# Nanobody variants against a TonB C-terminal domain-containing protein

The target was a TonB C-terminal domain-containing protein from the Telluria group of bacteria, and the sequence used may represent a single domain. The binding site lay along a beta strand and the loops around it, with a small contribution from a helix.

Target sequence: MKQLCTAAVLATLTACAHAGSSEPAQRPVVEFSSCAKPAWPQQDLAAGHTGTVTLAFTVDEHGAVKDSSIVKSSGHPALDEAARSGIAKCRFKNGPGETTLQYVWIQEHGK

Starting nanobody (VHH, 123 residues): EVQLVESGGGLVKPGGSLRLSCAASGFTFSIYAMAWFRQAPGKEREFVSAINNNGDTDYADSVKGRFTISRDNAKNSLYLQMNSLRAEDTAVYYCARLRGGHATTDPDDFGYWGQGTLVTVSS

Predicted complex (target, then binder):
Amino acid sequence: MKQLCTAAVLATLTACAHAGSSEPAQRPVVEFSSCAKPAWPQQDLAAGHTGTVTLAFTVDEHGAVKDSSIVKSSGHPALDEAARSGIAKCRFKNGPGETTLQYVWIQEHGK
Amino acid sequence: EVQLVESGGGLVKPGGSLRLSCAASGFTFSIYAMAWFRQAPGKEREFVSAINNNGDTDYADSVKGRFTISRDNAKNSLYLQMNSLRAEDTAVYYCARLRGGHATTDPDDFGYWGQGTLVTVSS
């Protein structure tokens, strides 16, 4: 069973090749200026809903999101989806690869 | 109560270095994106650098390669290491926390700001 990872020596381009730390991949990094701010779903805003959603993204070599998912819900499905879809439009640096981030929905009064 | 307190500013000669610190309290520091902005006299507040909760960083073009943002979640602290300082880096530097959501470079997306620390780069 342990010999299956040693066979990956033929393809230094595989995930098993990375187990040897031969060439650590840079993980994708959001290009912060490229992101549109997700809009509050109106019903959640009116209801005073808040929370943190954890999102995962798969990014291609051009910096575009290929896949996205909700890893941990904020407790409010509409907030989760608004964050996922909004951030999925961002560009990322250092693709291809996978990354995660948390989006915090908080309602602030005054300052 | 959210509080952000900057420190580490001062007078430094061109080519010198400074390290800014921002002590955060009143919120769960580890889950928020944080940023440094600066404002020179007579100018608009401008983005310097940001770091998200995942440790991803971004920099204004004018500071790339010279400035390094970092965070220490155990100490609720944000840092900016500034090397190879130039006269145009003279400004009040502000620590900021994102209003919500993900990291951006737009100051309108940051709902909490420190009082600032002055950095002066002068012969």

Residues were numbered sequentially along each chain, not by an antibody convention. On the target, the strand ran from Thr99 to Val104 and led into a loop bearing Ile106 and Glu108. Another loop supplied the hydrophobic Val29, Val30 and Phe32, and the helix supplied Ile87.

All structures and binding effects described here were computed, and experiments might show something different. Each design was made from, and compared with, the best design up to that point, called the template.

1. Mutation of tyrosine 32 to phenylalanine, in the binder's CDR1, raised predicted affinity. The tyrosine had only grazed target Ile106, whereas the phenylalanine rested against both Val104 and Ile106. Removing the hydroxyl probably suited the ring to this nonpolar patch. Elsewhere, binder His102 gained contact with target Leu101, and binder Tyr112 formed a hydrogen bond to target Glu108. This design became the template.

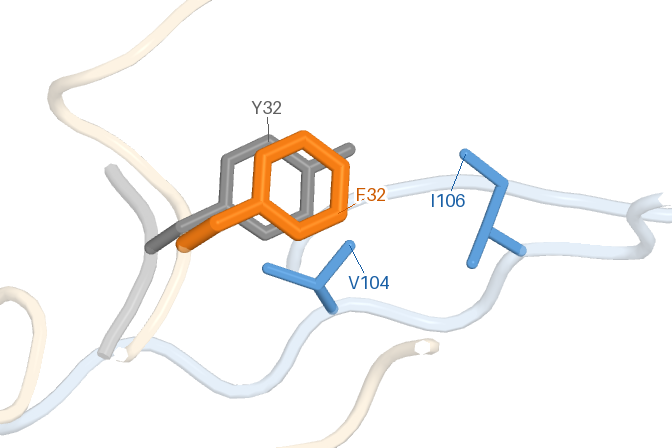
Binder tyrosine 32 (gray) to phenylalanine (orange), with target Val104 and Ile106 (blue). The close-ups each come from a single predicted structure, whose polar contacts are dashed; some don't hold up in repeat predictions, and the text doesn't count them.

2. Changing alanine 103 to isoleucine in CDR3 was strongly disfavored by the calculation. Both side chains lay against target Phe32, but the neighboring binder residue, His102, lost its contacts with target Ile87 and Leu101. The larger, branched side chain may have pushed the loop out of position. Alanine was retained.

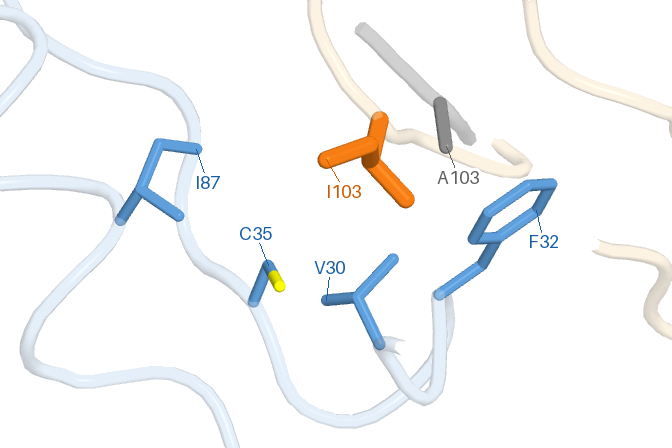
Alanine 103 to isoleucine, with target Val30, Phe32, Cys35 and Ile87.

3. With threonine 104 changed to serine in CDR3, predicted affinity rose. Either residue made only marginal contact with target Phe32, so the contacts did not explain the gain. One possibility is that losing the methyl group let the loop settle more easily. Ser104 joined Phe32 in the template.

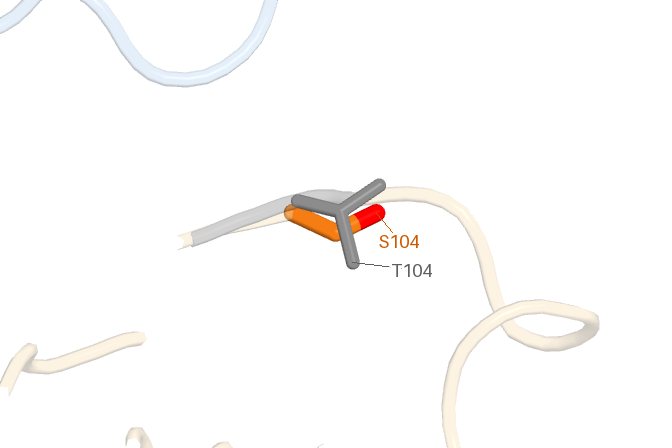
Threonine 104 to serine, with no target residue near enough to be drawn.

4. Mutating alanine 103 to phenylalanine made predicted affinity fall sharply. The ring touched target Phe32, as alanine had, and binder Arg99 gained a hydrogen bond to the backbone of target Lys111. However, binder His102 lost contact with target Val30. As with isoleucine, extra bulk appeared to disturb the adjacent histidine, and the mutation was dropped.

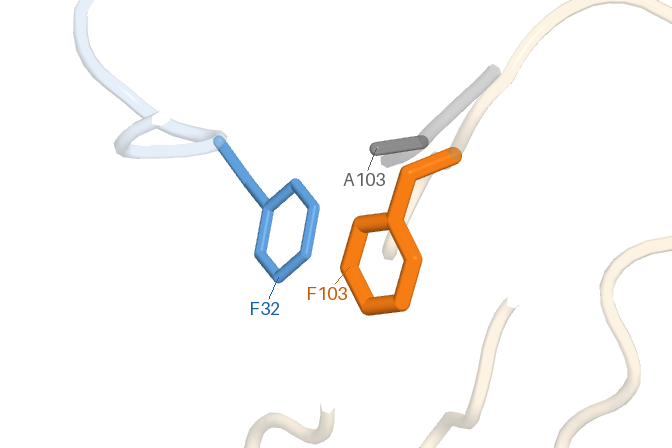
Alanine 103 to phenylalanine, with target Phe32.

5. This design combined isoleucine 31 to valine in CDR1, aspartate 56 to serine and aspartate 58 to glutamate in CDR2, and tyrosine 112 to phenylalanine in CDR3. Its predicted affinity was much higher. Binder Val31 kept the contact with target Val104 and added Gln102. Ser56 still touched target Val29 and Phe32, but also met Val30 and hydrogen-bonded to its backbone. Nearby, binder Asn54 gained contact with target Val29 and its own hydrogen bond to the Val30 backbone. There were losses too: Glu58 and Phe112 stayed against target Phe32 and Glu108, respectively, without their predecessors' hydrogen bonds, binder Phe32 left target Ile106, and binder Asp109 packed less closely on target Lys37. A small, neutral serine may have let CDR2 sit closer to the hydrophobic loop, although no single mutation could be credited. All four entered the template.

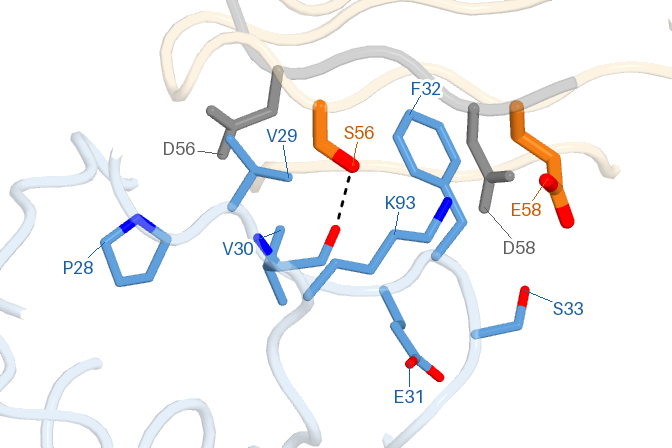
Aspartate 56 to serine and aspartate 58 to glutamate, with target Pro28 through Ser33 and Lys93.

6. Valine 31 to isoleucine and serine 56 to aspartate, both reversions, were combined with histidine 102 to phenylalanine and proline 107 to aspartate in CDR3. The set was expected to hurt binding. Ile31 lost target Gln102, and Asp56 exchanged the hydrogen bond to target Val30 for a salt bridge with target Arg27. Binder Asn53 and Asn54 also lost contacts. Phe102 additionally reached target Cys35 and Cys90, while position 107 stayed out of the interface. Loosening of CDR2 was a plausible cause, but the effects could not be separated. The template was unchanged.

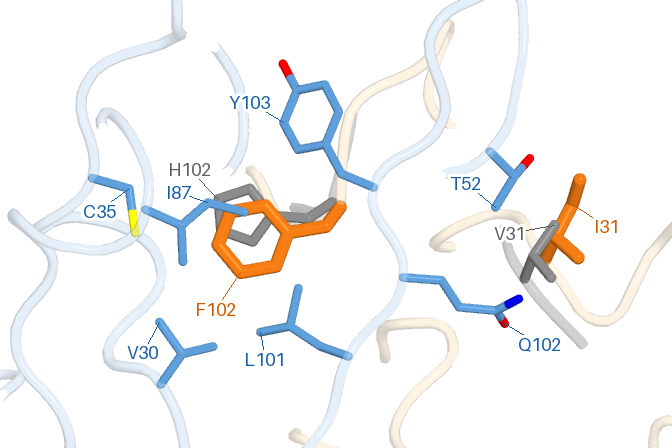
Histidine 102 to phenylalanine and valine 31 to isoleucine, with target residues including Val30, Ile87, Leu101, Gln102 and Tyr103.

7. Glycine 100 to asparagine, in CDR3, gave a design less likely to bind, by the model. Glycine had only brushed target Val104 and Ile106. Asparagine lay against Ile106 and hydrogen-bonded to its backbone, and binder His102 gained target Cys35. These additions did not account for the decline, which may have reflected a loop shape easier for glycine to adopt. Gly100 was kept.

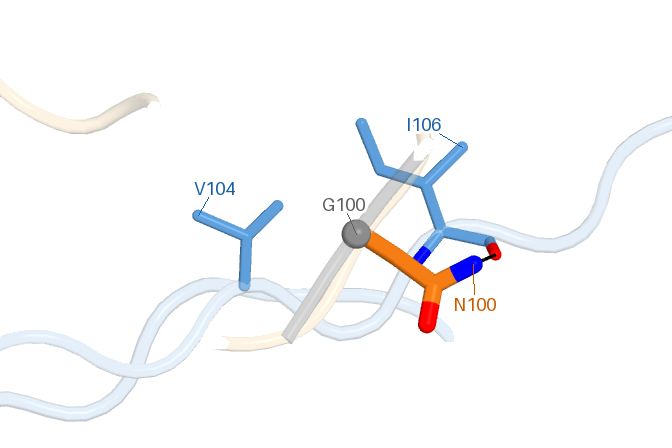
Glycine 100 to asparagine, with target Val104 and Ile106.

8. Changing threonine 57 to leucine in CDR2 left predicted affinity about the same. Both residues sat at the fringe of the interface, scarcely reaching target Phe32 and Lys93, so the added hydrophobic surface apparently found nothing to cover. The template kept threonine.

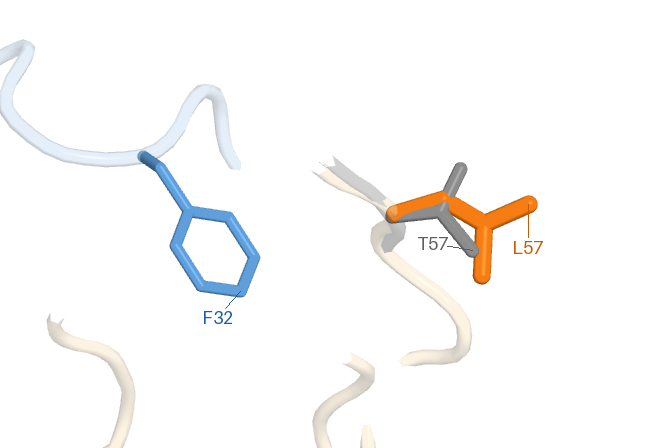
Threonine 57 to leucine, with target Phe32.

9. When asparagine 54 in CDR2 was mutated to aspartate, predicted affinity fell steeply. Asn54 had rested against target Val29 and Leu101 and hydrogen-bonded to target Thr99 and the backbones of Val30 and Thr100. Asp54 made only a hydrogen bond from its own backbone to target Arg27. Binder Asn53 also lost its hold on target Gln102, and Ser56 its bond to target Val30; new contacts from binder Phe32, Thr57 and Glu58 did not compensate. Aspartate resembles asparagine in shape, but its charged side chain cannot donate hydrogen bonds, which probably made it a poor partner for backbone carbonyls. It was not adopted.

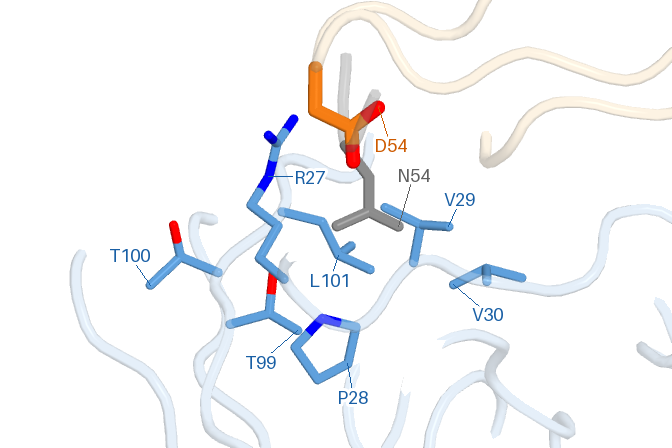
Asparagine 54 to aspartate, with target Arg27 through Val30 and Thr99 through Leu101.

10. Made alone, histidine 102 to phenylalanine was disfavored by the calculation. The new ring kept histidine's contacts with target Val30, Ile87, Leu101 and Tyr103 and added Cys35, so lost contacts offered no explanation. The smaller, polar imidazole may simply have fitted this largely hydrophobic pocket better. The mutation could therefore have contributed to the decline in design 6, and His102 stayed.

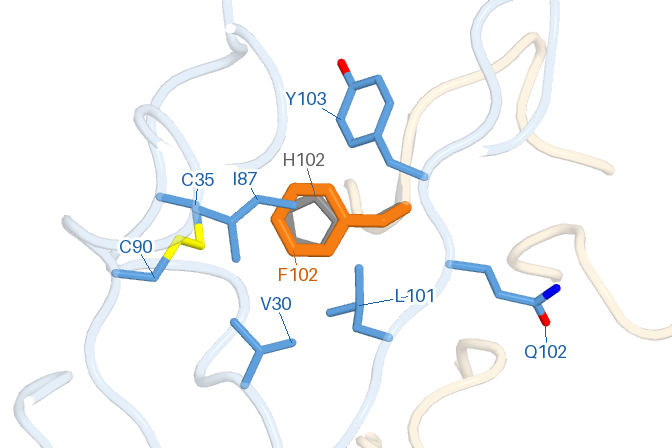
Histidine 102 to phenylalanine, with target residues including Val30, Cys35, Ile87, Leu101 and Tyr103.

11. Serine 56 to threonine made the nanobody far less likely to bind, by the model. No reliable placement on the target was obtained, so new contacts could not be assessed. Serine had fitted against target Val29, Val30 and Phe32 while bonding to the Val30 backbone. Because threonine retains the hydroxyl, its extra methyl branch was the likely obstacle. Serine remained in the template.

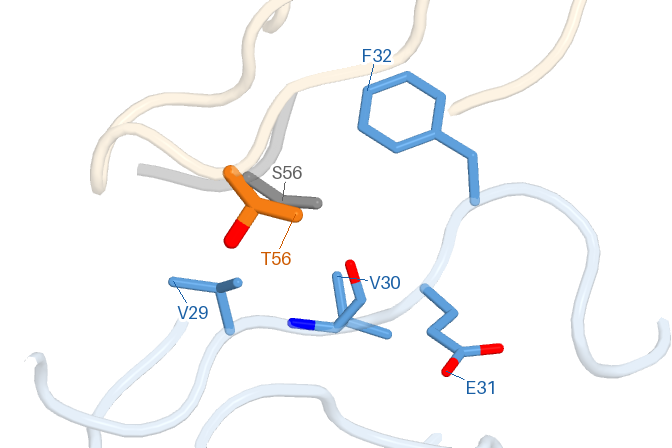
Serine 56 to threonine, laid onto the template's pose, with target Val29 through Phe32.

12. Valine 31 to asparagine, serine 56 to phenylalanine, threonine 57 to tyrosine and, in CDR3, arginine 99 to asparagine together gave a much lower predicted affinity. Asn31 lost target Gln102 and hardly reached Val104. Phe56 touched target Val29 and Leu101 but gave up Val30, Phe32 and the backbone hydrogen bond. Tyr57 made no lasting contact, Asn99 remained peripheral, and binder Phe32 regained target Ile106. The losses at binder positions 31 and 56 were the likeliest causes, though neither was isolated. None of the mutations was kept.

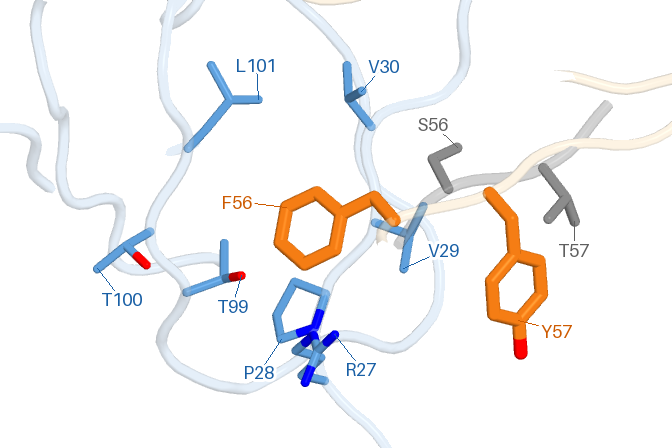
Serine 56 to phenylalanine and threonine 57 to tyrosine, with target Arg27 through Val30 and Thr99 through Leu101.

13. Mutation of asparagine 54 to leucine was expected to hurt binding severely, and the model could not settle on a bound arrangement. Leucine is close to asparagine in size but has no polar group to engage target Thr99 or the nearby backbone. This suggested that filling the space was not enough. The template stood.

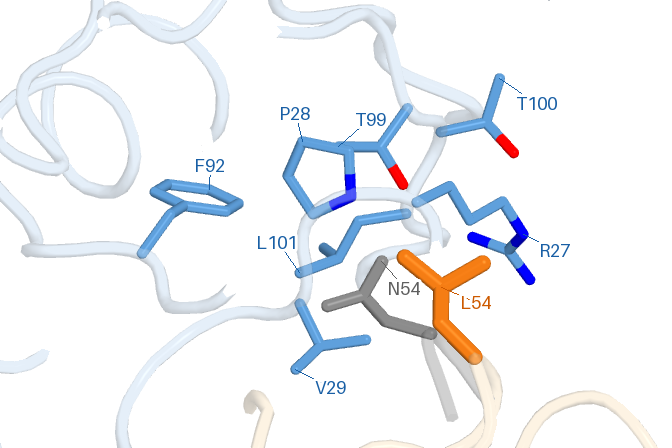
Asparagine 54 to leucine, laid onto the template's pose, with target residues including Val29, Phe92 and Thr99 through Leu101.

14. Asparagine 54 to tryptophan was heavily disfavored by the calculation. The indole lay against target Thr100 and Leu101 but reproduced none of asparagine's hydrogen bonds. Binder Asn53 lost target Gln102, and binder His102 lost target Leu101. With the aspartate and leucine results, this pointed to a need for a compact, neutral amide, and Asn54 was retained.

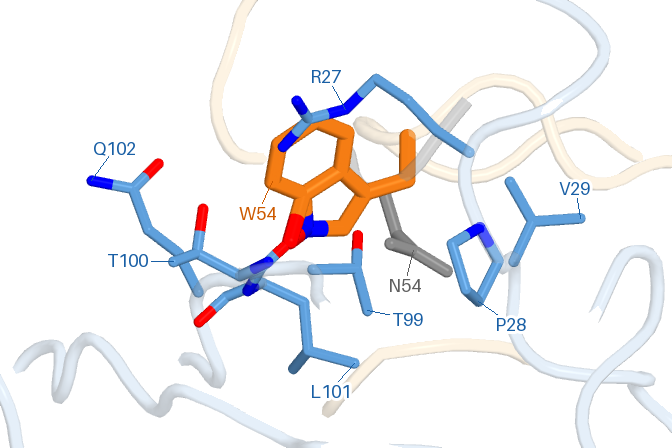
Asparagine 54 to tryptophan, with target Arg27 through Val29 and Thr99 through Gln102.

15. Threonine 57 to valine made no appreciable difference to predicted affinity. Replacing the hydroxyl with a methyl group left the same glancing approach to target Phe32 and Lys93. As in design 8, this side chain seemed to contribute little, and the template was left as it was.

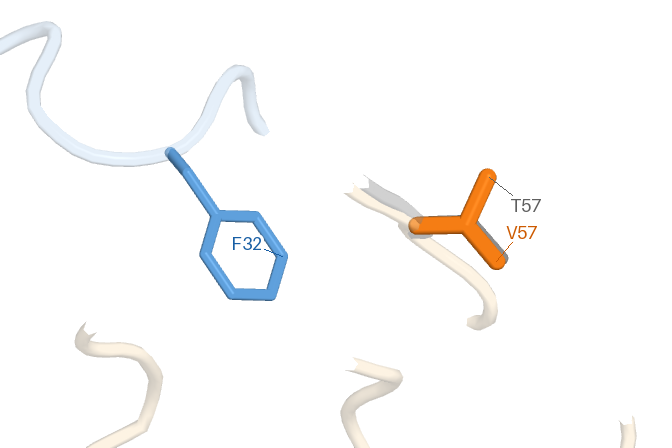
Threonine 57 to valine, with target Phe32.

16. Valine 31 to alanine, serine 56 to arginine, threonine 57 to serine and arginine 99 to tyrosine were introduced together, and predicted affinity fell greatly. The nanobody took up a different pose. Its Ala31 backbone bonded to target His109, Arg56 bonded to the backbone of target Gly48, Tyr99 lay against target Lys37, and Ser57 had no stable partner. Arginine was probably too large for the space serine had occupied, but the other mutations may also have driven the shift. The design was set aside.

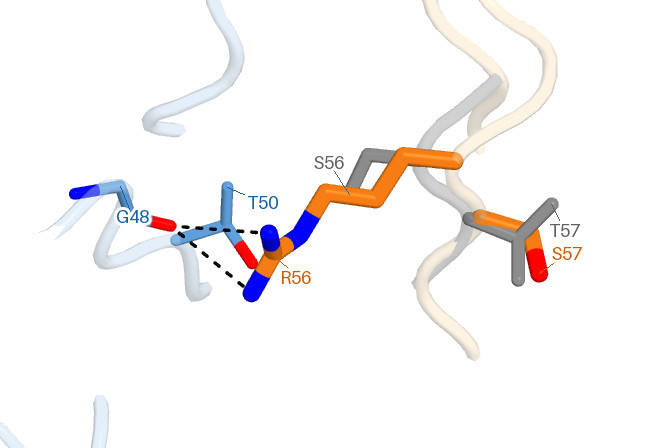
Serine 56 to arginine and threonine 57 to serine, with the template laid onto the new pose beside target Gly48 and Thr50.

17. Asparagine 54 to aspartate was combined with alanine 103 to tryptophan, serine 104 to threonine and phenylalanine 110 to tyrosine. By the model, this design was much less likely to bind, and it yielded no dependable complex. It repeated the mutation of design 9, enlarged the alanine facing target Phe32, and reversed design 3. Binder Phe110 had made no consistent target contact, and its share of the effect was unknown. Nothing was carried forward.

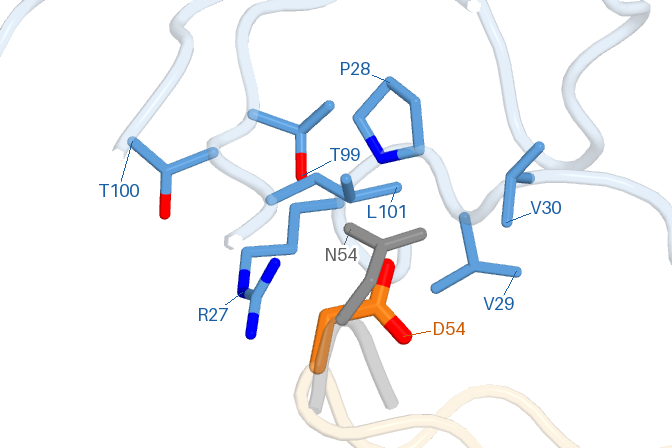
Asparagine 54 to aspartate, laid onto the template's pose, with target Arg27 through Val30 and Thr99 through Leu101.

18. After mutation of glycine 101 to leucine in CDR3, predicted affinity was far lower, and the binder could not be placed with confidence. Gly101 had formed a backbone-to-backbone hydrogen bond with target Val104. A leucine side chain probably obstructed that close approach or changed the shape of the loop. Glycine was kept.

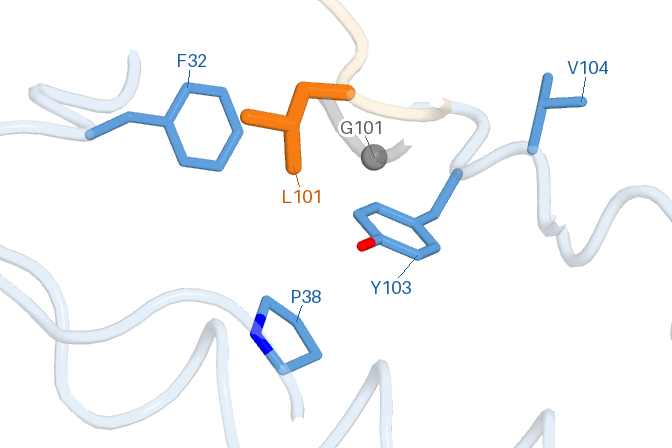
Glycine 101 to leucine, with target Phe32, Pro38, Tyr103 and Val104.

Design 5 was the best overall, with a confidently modelled interface and much higher predicted affinity than the starting nanobody. It carried isoleucine 31 to valine, tyrosine 32 to phenylalanine, aspartate 56 to serine, aspartate 58 to glutamate, threonine 104 to serine and tyrosine 112 to phenylalanine.

Final sequence: EVQLVESGGGLVKPGGSLRLSCAASGFTFSVFAMAWFRQAPGKEREFVSAINNNGSTEYADSVKGRFTISRDNAKNSLYLQMNSLRAEDTAVYYCARLRGGHASTDPDDFGFWGQGTLVTVSS

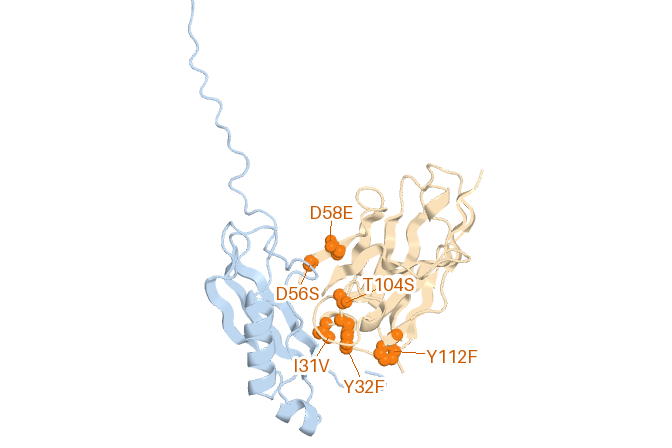
The whole final complex, with the target pale blue, the binder pale orange and the side chains that differ from the start as orange spheres.

The predictions favored a binder that met this target's exposed backbone with small residues and covered the hydrophobic side chains alongside it. In CDR2, that meant a neutral amide at position 54, bridging the target's Val30 loop and Thr99 strand, and an unbranched serine at 56, supported by binder Asn53 on target Gln102. In CDR3, it meant glycine at 100 and 101, histidine at 102 among target Val30, Ile87, Leu101 and Tyr103, alanine at 103 against target Phe32, and serine over threonine at 104. In CDR1, phenylalanine was preferred to tyrosine at 32, beside target Val104. Salt bridges from binder Arg97 to target Glu108 and from binder Asp109 to target Lys37 were present but never tested, and binder Val31, Glu58 and Phe112 were favored only as part of a group.

Binder position 57 tolerated leucine or valine without benefit. The calculation disfavored added bulk at 56, 100, 101 and 103, phenylalanine at 102, and every tested replacement of Asn54. Additional contacts alone did not ensure higher predicted affinity, and the favored designs kept side chains compact where the binder's loops lay closest to the target.